# Design review: a minibinder against a bacterial DUF4178 domain-containing protein

Target, DUF4178 domain-containing protein: MGLFKSMFGGGDSPPPSAKIESPKDLNPGDMLKMEFSDQTLVSGKTLKVTEQLFYDLSAVEKCKTVSIMEGADQRVLLSTSTVNPERPLELAVAILPETVFKIFKRKKFIAIFEEPDNTDHRISRKISADELNEWQGFVGESYFQERTNEAYRSKKDCRKETVLDSDWSAFDYKLMVSDDRQHAVRIEVFDGGRTDVYLIAYLALNKIEEYWPA

Starting binder: MGKYIDKNGDFREEFQEQFAYVIALAEEFTEEFEGDPELKLRFARLLQEAAEKGKLTLRRFFELLREFKKEISK

Predicted structure:
Amino acid sequence: MGLFKSMFGGGDSPPPSAKIESPKDLNPGDMLKMEFSDQTLVSGKTLKVTEQLFYDLSAVEKCKTVSIMEGADQRVLLSTSTVNPERPLELAVAILPETVFKIFKRKKFIAIFEEPDNTDHRISRKISADELNEWQGFVGESYFQERTNEAYRSKKDCRKETVLDSDWSAFDYKLMVSDDRQHAVRIEVFDGGRTDVYLIAYLALNKIEEYWPA
Amino acid sequence: MGKYIDKNGDFREEFQEQFAYVIALAEEFTEEFEGDPELKLRFARLLQEAAEKGKLTLRRFFELLREFKKEISK
């Protein structure tokens, strides 16, 4: 009876999300353990998926799954990326304007918005690495604008359903990538004026030590 | 003043996250209006109107600032 119960999903079967082999398989309530890494915010911590966001990055990726993680001193967004194929795990943290202007040379960052037709923007870190504090491991030295295009964000899970046009929020997507491709700055500019800025670190996928399904 | 900005020319709390970058730049670039509350309120009204049209981005902020500075310089 045990084998048939397992085969037919008897009362002891875990929910459909029990098999987690990569960040793309995560669902709300799932947990994971981070291996030790340069990102002190998450190094060695157990994190839990609370919410998810889904992106249509146009030609880059059609259904990028971003998990919002709790368990660190602040929320971390966890996903996968093709920006650095050897480091496909993406960790992102949102930062406020005062943090942006503390870390980066202000004039060059502002120029991204003042001169939107220029595709050759660069930004540079202006503080030393030991001044980064909670942002340790999330900031490179110099970045170039690799991409600027319209993209779309939704709370509807495009892995499980066709998401209607009306459920997508359009934004201007800008990606600044560090010269060694280990870091990025992601900028999302929405209609109505909201601007979200993320510091991004790219890690090897094995920096996730273990998963636990909800 | 209106939906987004109060009578003192400050963004209402519920919109501060939405306009965080505009607010940070407004504080710095409008410092020269300090001590002249009439100029501050005139510029704040331009920001309020842009927000009502759903167009108060950082790009729009710099356009408005440039135009306003021209207007008050004689």

Every structure and change in binding described here is a computed prediction, not a measurement.

## 1. T57N

Binder T57, in the loop before helix 3, only grazes target G193. The T57N substitution greatly enhances predicted affinity. Asparagine meets target V189 and D191 and hydrogen-bonds to the F190 backbone, which probably anchors the loop, although binder E17 loses its salt bridge to target R194. This mutant becomes the parent sequence, the base for further mutations and comparisons.

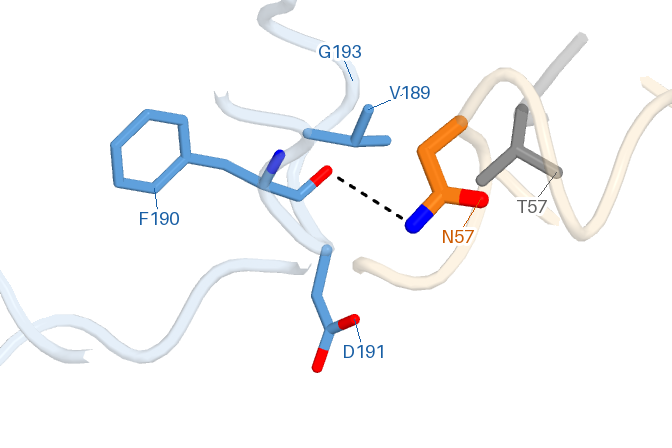
T57N beside target V189, F190, D191 and G193, with the old side chain gray, the new one orange and target residues blue. In every panel, a dashed line is a polar contact in that particular model; some don't hold up in repeat predictions, and the text doesn't count them.

## 2. Y21L

Binder Y21, on helix 1, lies against target L96, P97, V100, T195 and V197 and hydrogen-bonds to the I95 backbone. For the Y21L mutant, predicted affinity falls relative to the parent sequence. Leucine reaches only target P97, F101 and T195 and lacks the hydrogen bond. It is probably too short to fill this largely nonpolar pocket.

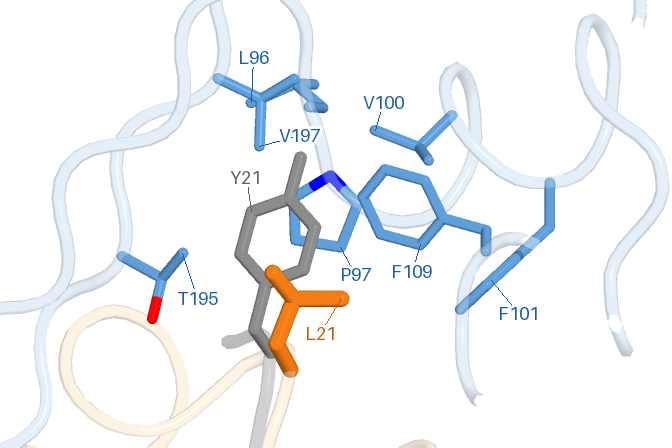
Y21L among target L96, P97, V100, F101, T195 and V197.

## 3. Y21M

Methionine now replaces the same pocket-filling tyrosine. The predicted affinity conferred by Y21M roughly equals that of the parent sequence, which keeps Y21. Methionine touches the same target residues as leucine, plus F109. Its longer reach may offset the lost hydrogen bond.

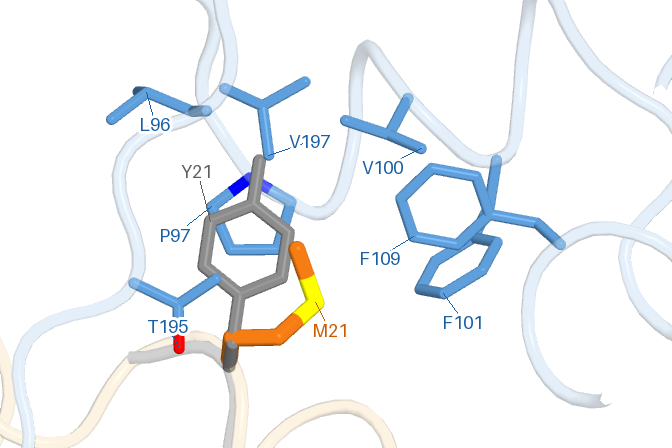
Y21M among target P97, F101, F109 and T195.

## 4. F19R

Binder F19, on helix 1, rests against target G193. The F19R mutant is one to drop: it is predicted to bind far worse. No reliable binding arrangement emerges, so its contacts cannot be read. Glycine leaves the target backbone exposed, and a flat ring plausibly covers it better than a flexible, charged chain.

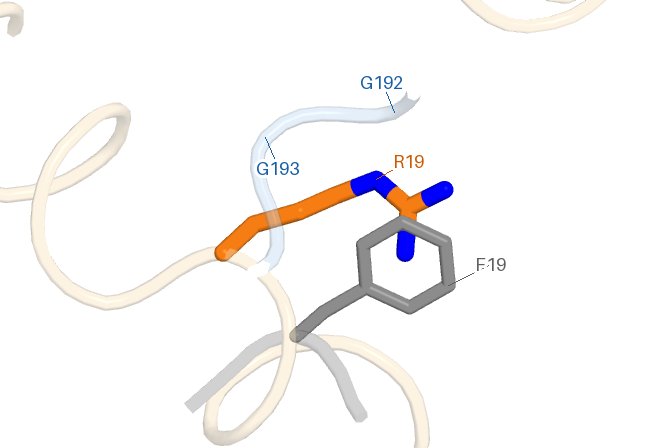
F19R near target G192 and G193.

## 5. F19T and L58Y

Binder F19 covers target G193, while L58, on helix 3, touches target F113 and T195. Together, the F19T and L58Y changes sharply decrease predicted affinity. Threonine makes no lasting contact; tyrosine meets target F113, P116, K174 and V189 and hydrogen-bonds to D172. Binder Q18 and Y21 lose their hydrogen bonds to the target G192 and I95 backbones. Either the missing ring at 19 or the added bulk at 58 could unseat helix 1.

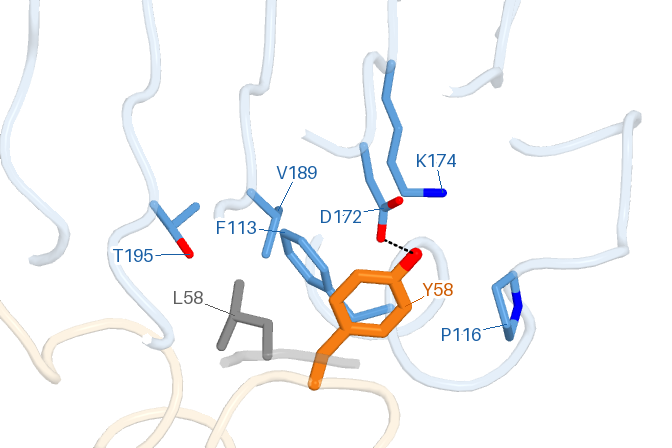
L58Y with target F113, P116, D172, K174 and V189.

## 6. F62K

Binder F62, on helix 3, lies across target I110, F113 and E114. In silico, the F62K mutant's affinity declines steeply relative to the parent sequence. Lysine forms a salt bridge with E114 but leaves I110 and F113, and binder F29 and R66 also lose contacts. A charge pair seems a poor substitute for covering this hydrophobic patch.

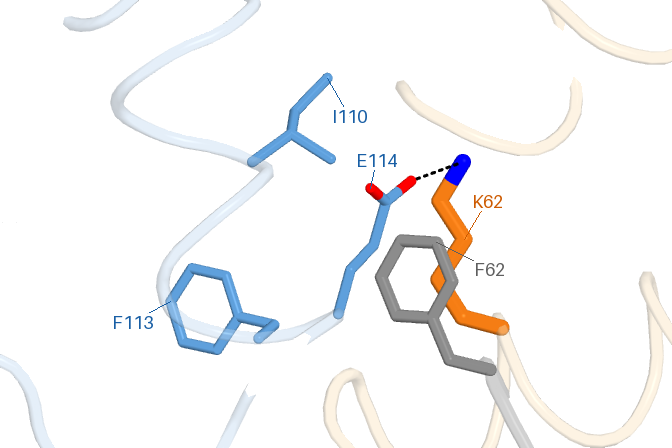
F62K beside target I110, F113 and E114.

## 7. L65W

Binder L65, on helix 3, has no consistent contact with the target. The L65W substitution is essentially neutral for predicted affinity, and L65 stays. Tryptophan does not engage the target either, which likely explains why its size adds nothing.

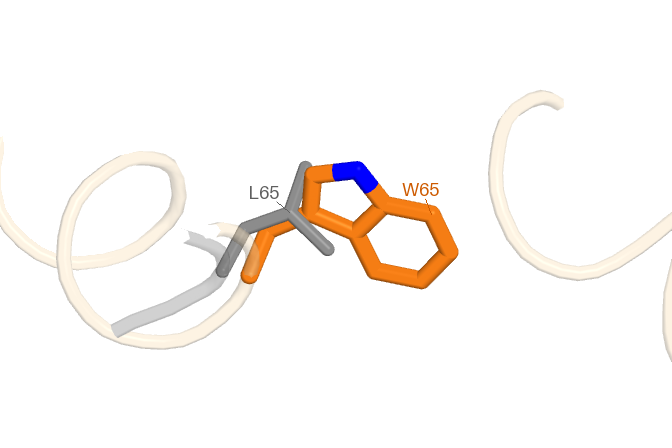
L65W, with no target residue near enough to draw.

## 8. A24M and L56V

Binder A24, on helix 1, touches target P97, and loop residue L56 shares a backbone hydrogen bond with target G193. For the mutant with A24M and L56V, predicted affinity falls. Methionine adds target F101, but valine loses the hydrogen bond and only skims target D191 to G193. A loosened loop may outweigh the extra packing, though neither mutation is tested alone.

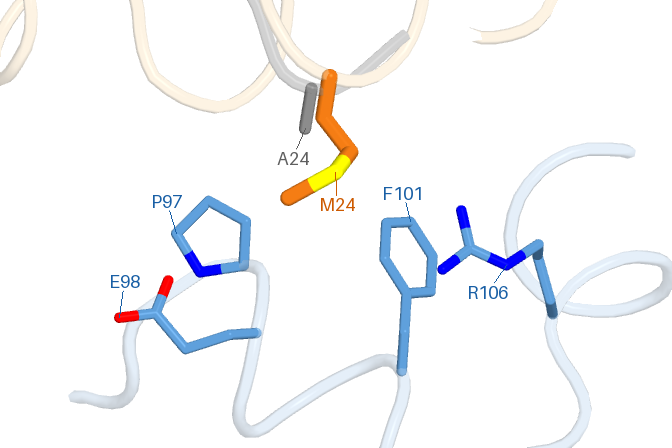
A24M near target P97, E98, F101 and R106.

## 9. A20I and R60V

Binder A20, on helix 1, touches target P97, while R60, on helix 3, has no regular target partner. The predicted affinity conferred by A20I with R60V exceeds that of the parent sequence, and both are carried forward. Isoleucine still meets P97, valine stays off the interface, and binder L25 gains target F109 and F113. Fuller coverage of the proline may help, but the two effects cannot be separated.

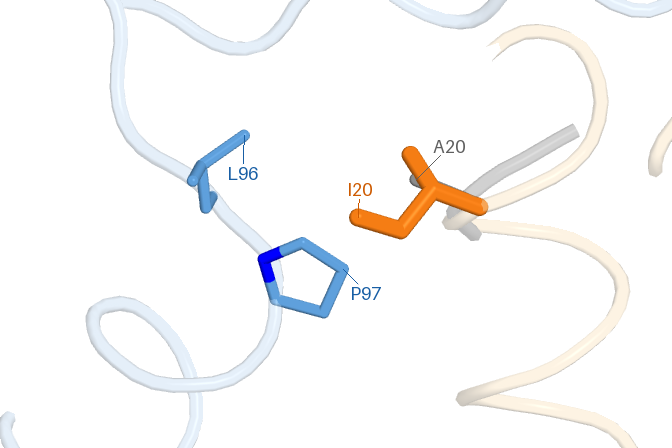
A20I beside target L96 and P97.

## 10. Y21I and G54H

Binder Y21 fills the pocket between target P97 and T195, and loop residue G54 brushes target D191 and G192. The mutant with Y21I and G54H is a discard, expected to bind far worse. It has no dependable modelled placement. Isoleucine may underfill the pocket, or histidine may crowd the loop; either or both could be responsible.

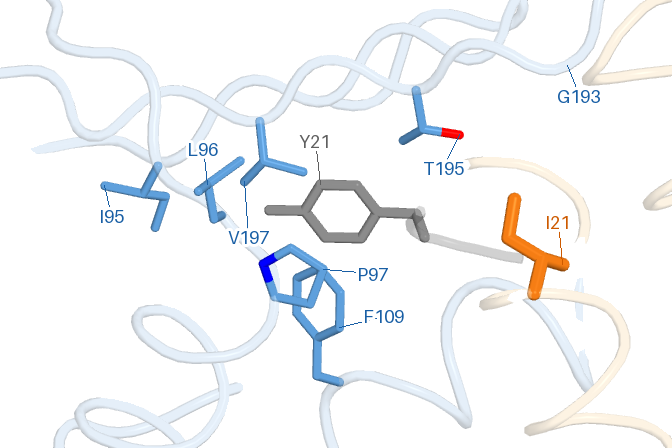
Y21I, laid onto the parent sequence's pose, among target I95, L96, P97, T195 and V197.

## 11. N57D

Binder N57 contacts target V189 and F190 and hydrogen-bonds to the F190 backbone. The N57D change greatly decreases predicted affinity. Aspartate keeps V189 but loses the bond and sits close to target D191. Since its shape is nearly the same, the likely causes are charge repulsion and the missing amide donor.

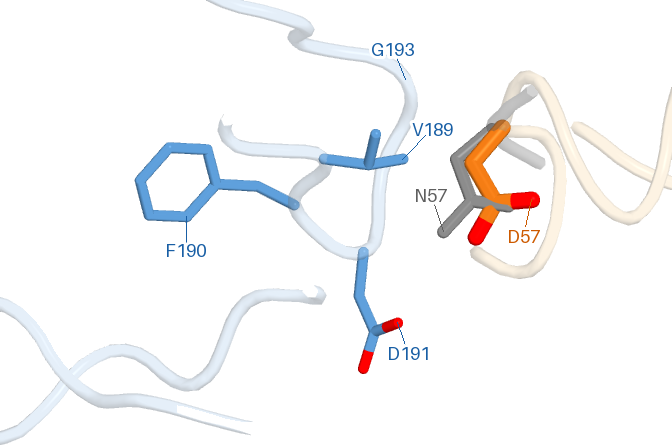
N57D beside target V189, F190 and D191.

## 12. K55E

Binder K55, in the same loop, makes only glancing contact with target D191. In silico, the K55E mutant's affinity is on par with the parent sequence, which keeps K55. Glutamate is just as marginal, and probably too loosely placed for the charge reversal to matter.

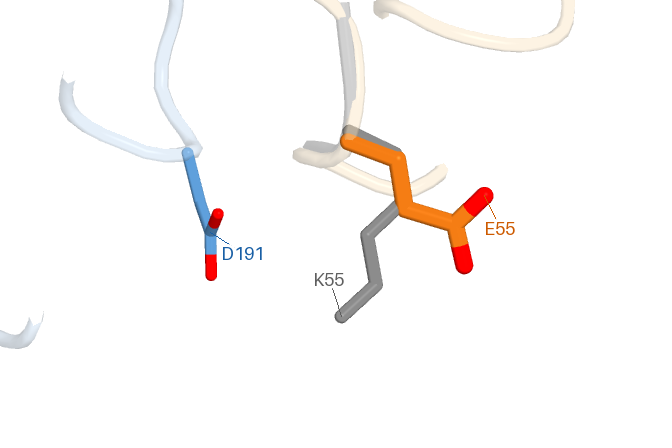
K55E near target D191.

## 13. Y21Q

Binder Y21 pairs its hydrogen bond to target I95 with broad nonpolar contact. The Y21Q substitution strongly reduces predicted affinity. Glutamine touches only target P97 and T195, bonding to the T195 backbone, and binder L25 loses target F109 and F113. Alongside leucine and methionine, this suggests that the pocket needs hydrophobic reach more than a hydrogen bond.

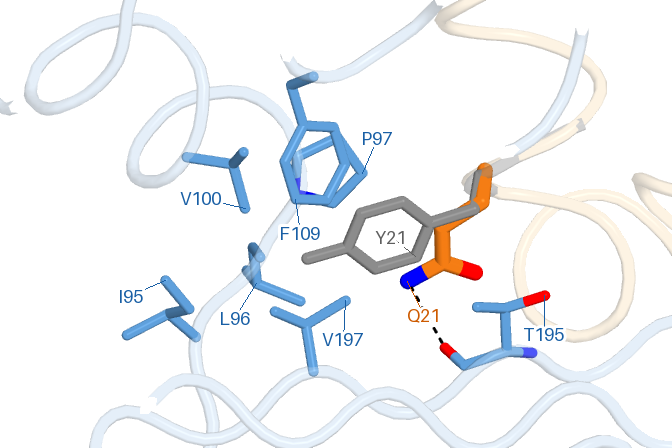
Y21Q among target I95, P97, V100, T195 and V197.

## 14. I20H and F62W

Binder I20 rests on target P97, and binder F62 on target I110, F113 and E114. For the mutant with I20H and F62W, predicted affinity falls. Both new residues keep the same partners, so their own contacts do not explain the result. Binder L25 loses target F109 and F113, hinting at a shift that either mutation could cause.

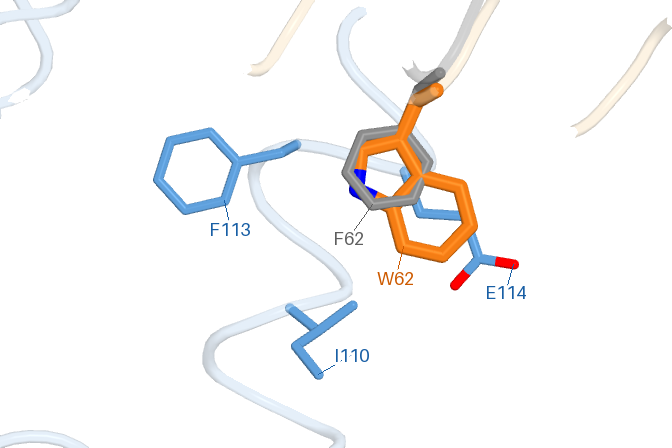
F62W beside target I110, F113 and E114.

## 15. L25A

Binder L25, on helix 1, sits against target F101, F109, I110 and F113. The predicted affinity conferred by L25A exceeds that of the parent sequence, and the mutation is kept. Alanine scarcely reaches I110, but binder F19 gains target G192. Binder Y21 gains target F101 and F109 while giving up L96, V197 and the I95 hydrogen bond. Removing bulk may let helix 1 settle into a better fit.

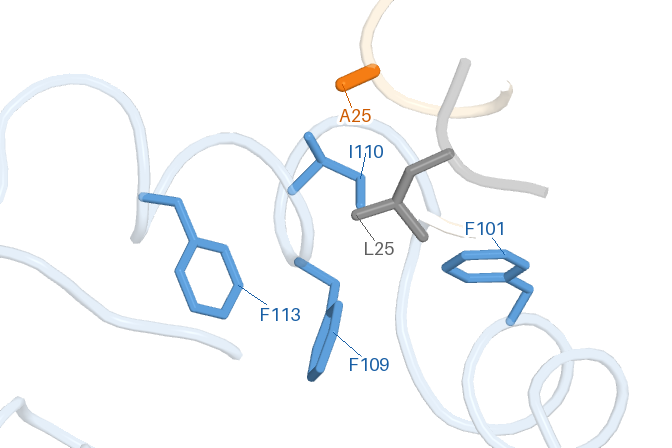
L25A near target F101, F109, I110 and F113.

## What this target wants

The best design carries A20I, L25A, T57N and R60V. It is predicted to bind far better than the start, with a confidently modelled interface.

Final binder: MGKYIDKNGDFREEFQEQFIYVIAAAEEFTEEFEGDPELKLRFARLLQEAAEKGKLNLRVFFELLREFKKEISK

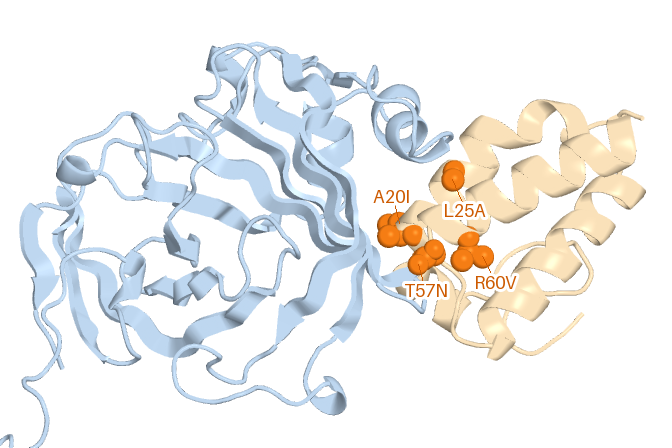
The final complex, with the target pale blue, the binder pale orange and the side chains changed from the start as orange spheres.

On binder helix 1, the predictions favor phenylalanine at 19 over target G192 and G193, and tyrosine at 21 among target P97, F101, F109 and T195. Methionine at 21 fares comparably, though it is tested only with L25 present. Alanine beats leucine at 25, and isoleucine at 20 is favored in combination with V60.

In the binder loop, they favor a neutral donor, N57, facing the target F190 backbone, while G54 and L56 pair with the target backbone at G192 and G193. On helix 3, hydrophobic L58 and F62 cover target F113, with F62 also reaching I110.

The predictions argue against arginine at 19, short or polar replacements at 21, negative charge at 57 and lysine at 62. Mutations that fare poorly only in pairs remain individually unresolved, and K55E and L65W offer no expected gain.